Client: The target is a Pseudomonas DksA C4-type domain-containing protein: MTDELERNLLIKHFRIFGVDRSSLDVTTHWEIGCGDGWFMLLEKLCDDIQAHIEEQQIPQVEFSQIKEKFGELRVYYSRGDQRVEELINGAEIASKITCENCGNIGEVQRTRYGWIKTLCADCLTKTNE

The starting minibinder is: GEEEEEKSRRKRKKLSEMSPEEIVRALQPYFGADEETLRKMLIKLAKSDPEAREVVKKVLKLQ

Co-folded model of the target and the binder:
């Protein structure tokens, strides 16, 4: 994910990412291992998880890794409850029809190079060039 | 690494294991409450994921 979007997620959702906003060192060991097209999915997911934590007063959910694998978003976390699991599972399912590159409606595709990716038609064409 | 990733994901249901209601509930946060939009996304999902095809048919028949 581009540095600007990644930084926006980390700062806004610092509790879920376990980031200390009071530090002037914004260098973190976080790398969100997916394209920018899934930024809005992750933004919505983090918002809903944090709202749920505050409403139900459960222990703070912390993400441990976020990456793309076989065209699907993969989110790993600690703590949470059944609702948090549902929210994460929904984001991962939604990623199967969200272009990883641009965020438009996409589908799971096999590129000419043998990679499995979720892309819209335009992004698939560019990838196959 | 990989063992921790697999352990964290043990709780996730596959689409083939989900009821029609569970799929709708899981996707509504991301595609909104508009039934027509959700139906269109489910059709796309069924085309992209063969495991989803039978479950999506059940969801669409509930109309």
């Amino acid at each position: 994910m581009t540095d600007e979007l990644e930084r926006n997620l980390l700062i806004k959702h610092f509790r879920i990412f376990g980031v200390d906003r009071s530090s002037l060192d914004v260098t973190t060991h976080w790398e969100i291992g997916c394209g920018d097209g899934w930024f809005m999915l992750l933004e919505k997911l983090c918002d809903d998880i944090q709202a749920h934590i505050e409403e139900q007063q459960i222990p703070q959910v912390e993400f441990s890794q976020i990456k793309e694998k076989f065209g699907e978003l993969r989110v790993y976390y600690s703590r949470g409850d059944q609702r948090v699991e549902e929210l994460i599972n929904g984001a991962e399912i939604a990623s199967k029809i969200t272009c990883e590159n641009c965020g438009n409606i996409g589908e799971v595709q096999r590129t000419r190079y043998g990679w499995i990716k979720t892309l819209c038609a335009d992004c698939l064409t560019k990838t196959n060039e | 690494g990989e063992e921790e990733e697999e352990k964290s994901r043990r709780k996730r249901k596959k689409l083939s294991e989900m009821s029609p209601e569970e799929i709708v509930r899981a996707l509504q946060p991301y595609f909104g409450a508009d039934e027509e939009t959700l139906r269109k996304m489910l059709i796309k999902l069924a085309k992209s994921d063969p495991e989803a095809r039978e479950v999506v048919k059940k969801v669409l028949k509930l109309q």

Consultant: Every structure and outcome here is a computed prediction, with no lab measurement behind it.

Client: Which binds more tightly, the R25Q candidate or the starting design?

Consultant: Neither; they are predicted to be about equivalent, so the start remains the current lead. Binder Arg25, in helix 2, forms a salt bridge with target Glu86 but sits near the like-charged target Arg83. Glutamine keeps neither interaction, so losing an attraction and a repulsion may cancel out.

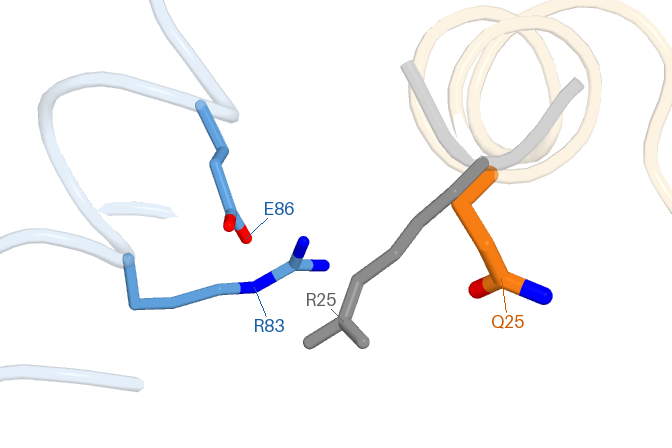
R25Q beside target Arg83 and Glu86, with the old side chain gray, the new one orange and target residues blue. The close-ups each come from a single predicted structure, whose polar contacts are dashed; the text follows the consensus of the predictions, so the two can differ.

Client: Does the A26M candidate gain or lose affinity?

Consultant: It is predicted to lose affinity. Binder Ala26, in helix 2, just grazes target Glu86 and Gly90. Methionine may be too long for that space, though the candidate has no reliable pose to confirm it.

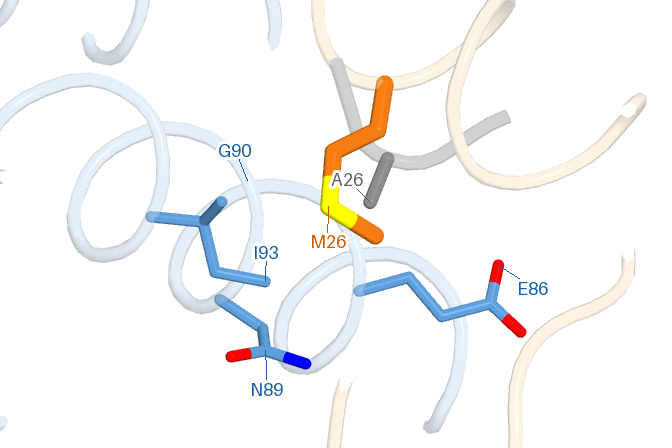
A26M near target Glu86, Asn89, Gly90 and Ile93.

Client: Would K44Q compromise the binder's hold?

Consultant: Unlikely; the modelled hold tightens greatly, making this the current lead. Binder Lys44, in helix 3, rests against target Ile105 and pairs with Glu107. Glutamine gives up that salt bridge but keeps Ile105, adds target Ile97 and hydrogen-bonds to the backbone of Gly106. Binder Ser48 also meets target Glu107. This closer fit seems to outweigh the packing that binder Met18 and Leu27 lose.

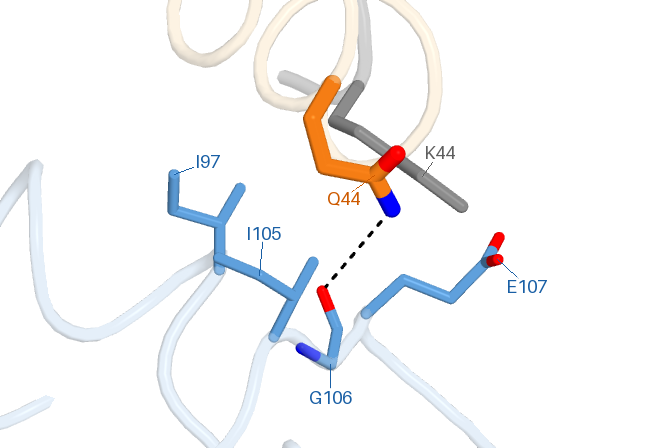
K44Q with target Ile97, Ile105, Gly106 and Glu107.

Client: Is the binder improved by F31V?

Consultant: It appears not; predicted binding worsens sharply. Binder Phe31, in helix 2, lies against target Ala94 and Ile97, while valine makes no lasting contact. It is still hydrophobic, but probably too short to reach this patch.

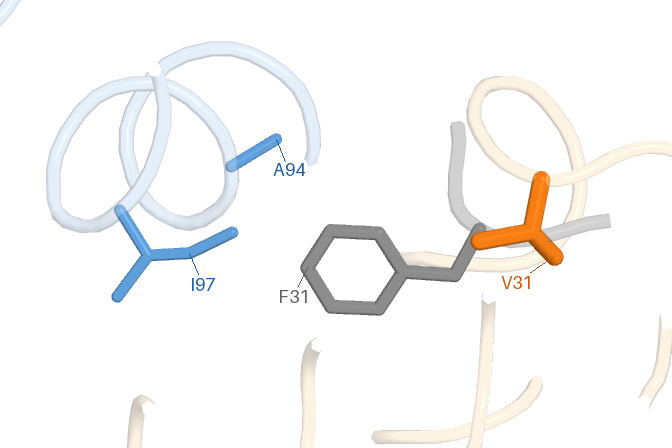
F31V with target Ala94 and Ile97.

Client: Compare E4Y with the current lead: which binds more tightly?

Consultant: Neither; the predictions look alike, so Glu4 stays. This binder residue in helix 1 has no stable contact, and tyrosine only brushes target Ser64, apparently too lightly to matter.

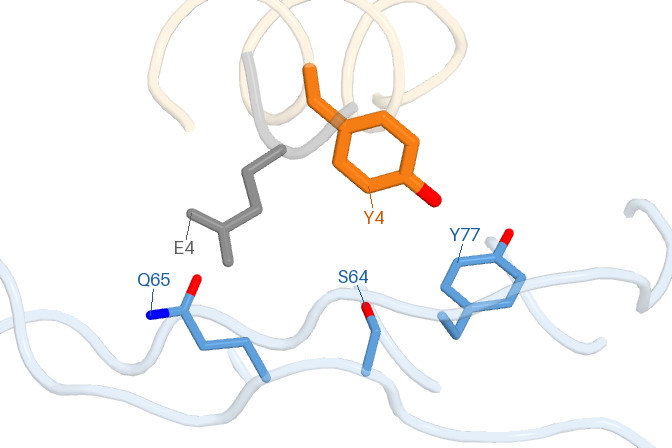
E4Y near target Ser64, Gln65 and Tyr77.

Client: Tell me whether L15V gains or loses affinity.

Consultant: It gains predicted affinity and becomes the current lead. Binder Leu15, in a loop, sits against target Ile93. Valine touches it more faintly, but binder Met18 regains contact with it. The smaller side chain may let its neighbour settle in.

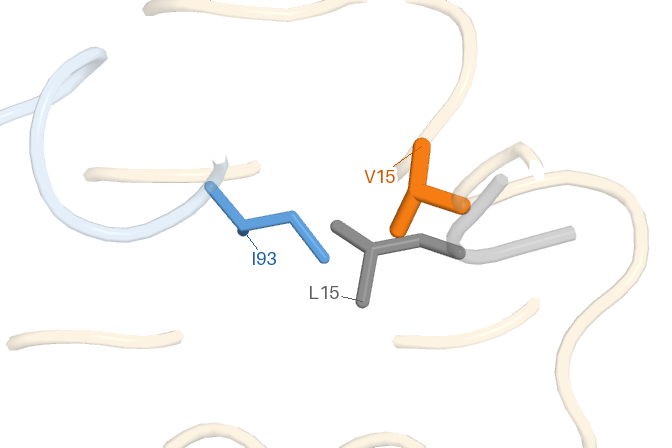
L15V beside target Ile93.

Client: Is E51K likely to weaken the hold?

Consultant: Yes, the computed hold is far weaker. Neither glutamate nor lysine at this helix 4 position steadily touches the target. Yet binder Leu27 loses target Gly90, and binder Ser48 loses target Glu107 and Val108. Reversing the charge may disturb the binder's own shape or electrostatics.

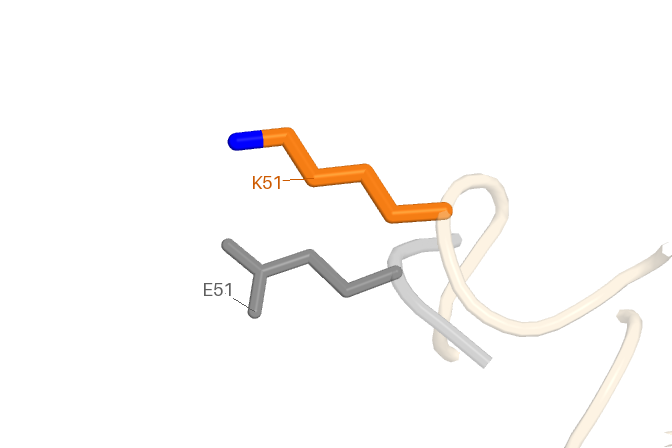
E51K, with no target residue near enough to draw.

Client: Does R10I improve the binder?

Consultant: It appears not; binding is expected to worsen. Binder Arg10, in helix 1, has no lasting target partner, and isoleucine merely skims target Tyr77 and Glu85. Meanwhile binder Arg9, Lys13 and Leu27 lose contacts with target Arg74, Asn89 and Gly90 respectively, suggesting an indirect cost.

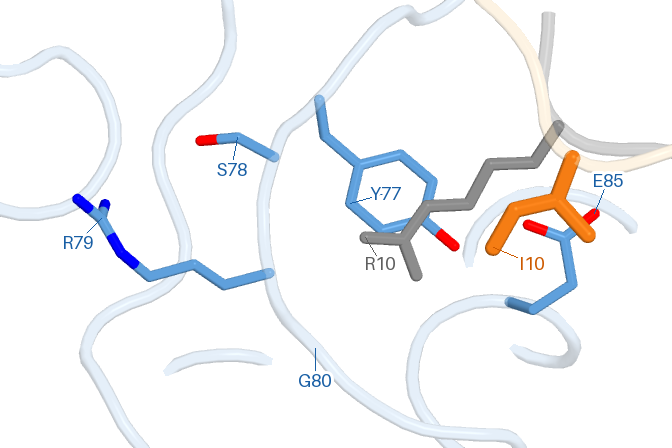
R10I near target Tyr77, Ser78, Arg79, Gly80 and Glu85.

Client: Which holds the target more tightly, M41N or the current lead?

Consultant: The M41N candidate is predicted to, so it takes over as the current lead. Binder Met41, in helix 3, touches target Ile97 and Ile105. Asparagine keeps only Ile97, while binder Lys47 comes against target Glu107. That pairing of opposite charges may repay the lost hydrophobic contact.

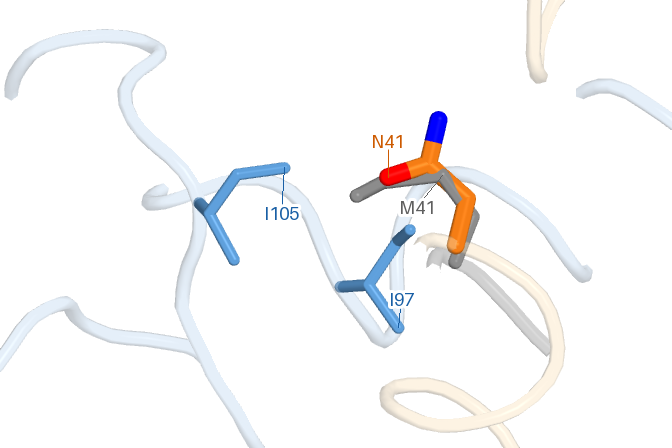
M41N with target Ile97 and Ile105.

Client: Does affinity rise or fall with S48G?

Consultant: Predicted affinity falls. Binder Ser48, in helix 3, hydrogen-bonds to the backbones of target Lys96 and Val108 and rests on Glu107. Glycine keeps none of this, and binder Lys47 loses its packing there too. Having no side chain probably leaves a gap, and may loosen the helix.

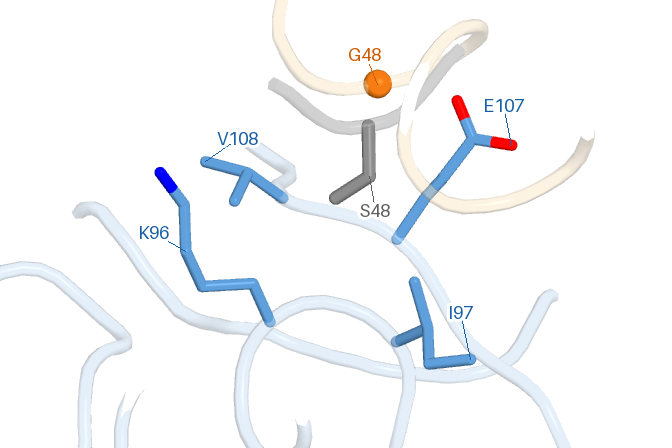
S48G with target Lys96, Ile97, Glu107 and Val108.

Client: Would A26V compromise the hold?

Consultant: Unlikely; the modelled hold stays about the same, and alanine is retained. Valine turns the binder's faint contact with target Glu86 and Gly90 into fuller packing, without evident benefit. The site seems to accept a compact side chain more readily than the longer methionine.

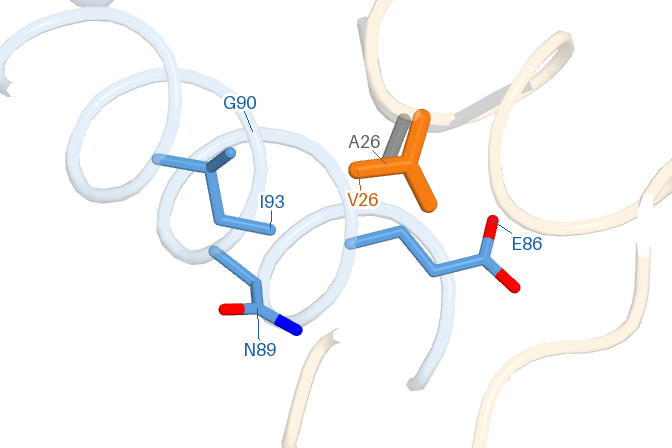
A26V near target Glu86, Asn89, Gly90 and Ile93.

Client: Is L45A an improvement?

Consultant: It appears not; predicted binding is much worse. Binder Leu45, in helix 3, nestles against target Ile93 and Ile97. The alanine candidate cannot be placed with confidence, so its contacts are unknown, but the edit plausibly hollows out the hydrophobic centre of the interface.

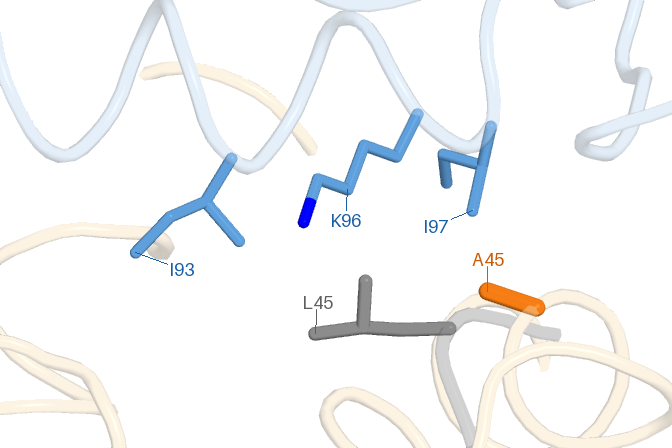
L45A laid onto the earlier design's pose, with target Ile93, Lys96 and Ile97.

Client: Between K11R and the current lead, which binds more tightly?

Consultant: Neither stands out in the predictions, so Lys11 stays. This binder residue in helix 1 has no steady partner. Arginine grazes target Glu85 while binder Arg12 loses its packing there, so the net change is probably negligible.

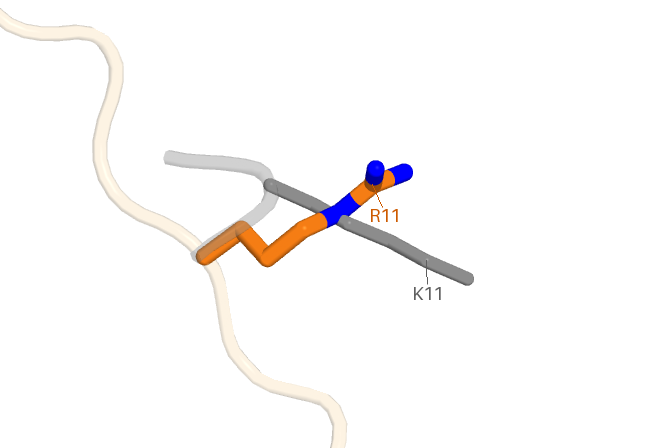
K11R, with no target residue close enough to show.

Client: Tell me whether S48M gains or loses affinity.

Consultant: It is expected to lose affinity. Methionine lies against target Ile97, Glu107 and Val108 but lacks serine's hydrogen bonds. Despite new contacts elsewhere, binder Lys47 and Asp49 lose their packing with target Glu107 and Lys96, so its bulk may displace these neighbours.

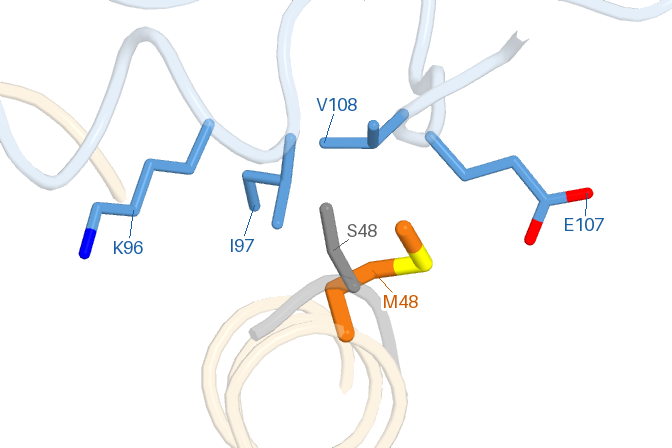
S48M with target Lys96, Ile97, Glu107 and Val108.

Client: Would S48V loosen the hold?

Consultant: Unlikely; the computed hold is about the same, and serine stays. Valine also lacks the hydrogen bonds, but still touches target Glu107. Binder Pro29 and Tyr30 gain contacts as Met18 and Lys47 lose some. Taken with glycine and methionine, this suggests that modest size matters more here than hydrogen bonding.

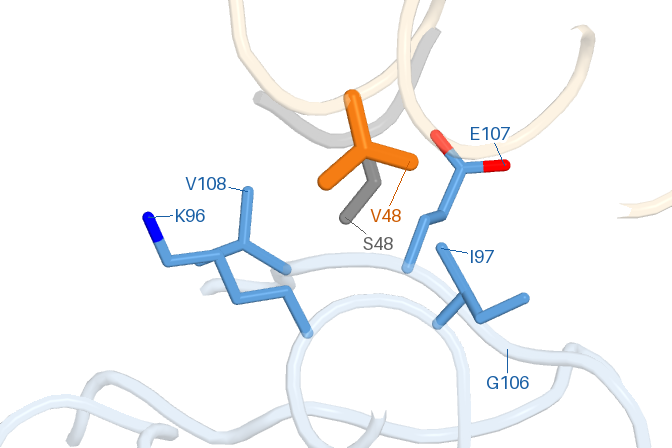
S48V with target Lys96, Ile97, Gly106, Glu107 and Val108.

Client: Is the binder improved by S8G?

Consultant: It appears not; predicted binding hardly changes, so the edit is left out. In the current lead, binder Ser8 in helix 1 has no stable target contact, and glycine only brushes target Tyr77. Little seems to be at stake.

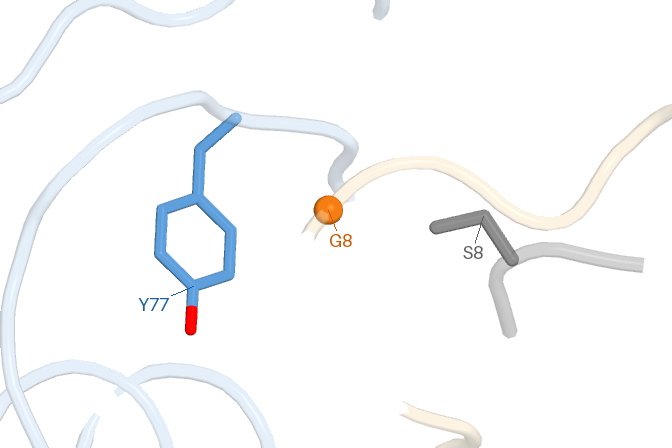
S8G near target Tyr77, with the old binder laid onto the new pose.

Client: Which design is best overall?

Consultant: The one carrying K44Q, L15V and M41N, which is predicted to bind far better than the start: GEEEEEKSRRKRKKVSEMSPEEIVRALQPYFGADEETLRKNLIQLAKSDPEAREVVKKVLKLQ

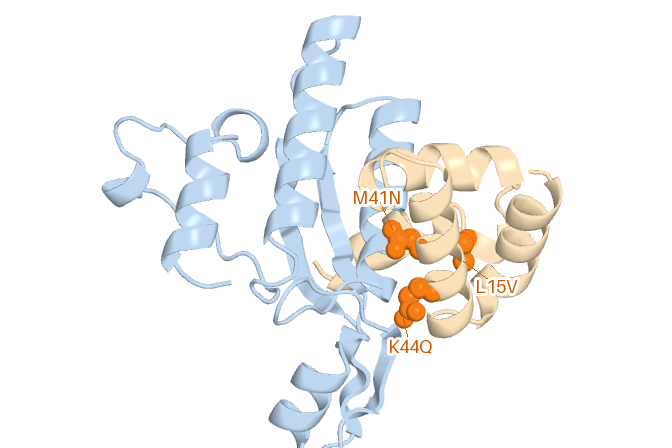
The final complex, with the target pale blue, the binder pale orange and side chains that differ from the start as orange spheres.

Client: What does this target want from a binder?

Consultant: The predictions favor hydrophobic cover for the target helix bearing Gly90, Ile93, Ala94 and Ile97. Binder Phe31 and Leu45 appear to need their large nonpolar side chains. Binder Met18, Leu27 and Tyr30 extend that cover, and valine beats leucine at position 15.

Beside target Ile97 and the stretch from Ile105 to Val108, they favor neutral amides at binder positions 41 and 44, with Gln44 reaching the target backbone. Binder positions 26 and 48 suit compact side chains: alanine or valine at the first, serine or valine at the second.

Modelled salt bridges surround this centre: binder Glu5 to target Lys67, Arg9 to Glu92, Arg12 to Glu85 and Glu92, Arg25 to Glu86, Lys47 to Glu107, and Asp49 to Lys96. Of these, only Arg25 is edited directly, and it looks dispensable.

The predictions argue against shrinking binder Phe31 or Leu45, methionine at 26 or 48, and glycine at 48. They also favor keeping binder Arg10 and Glu51, although neither steadily touches the target.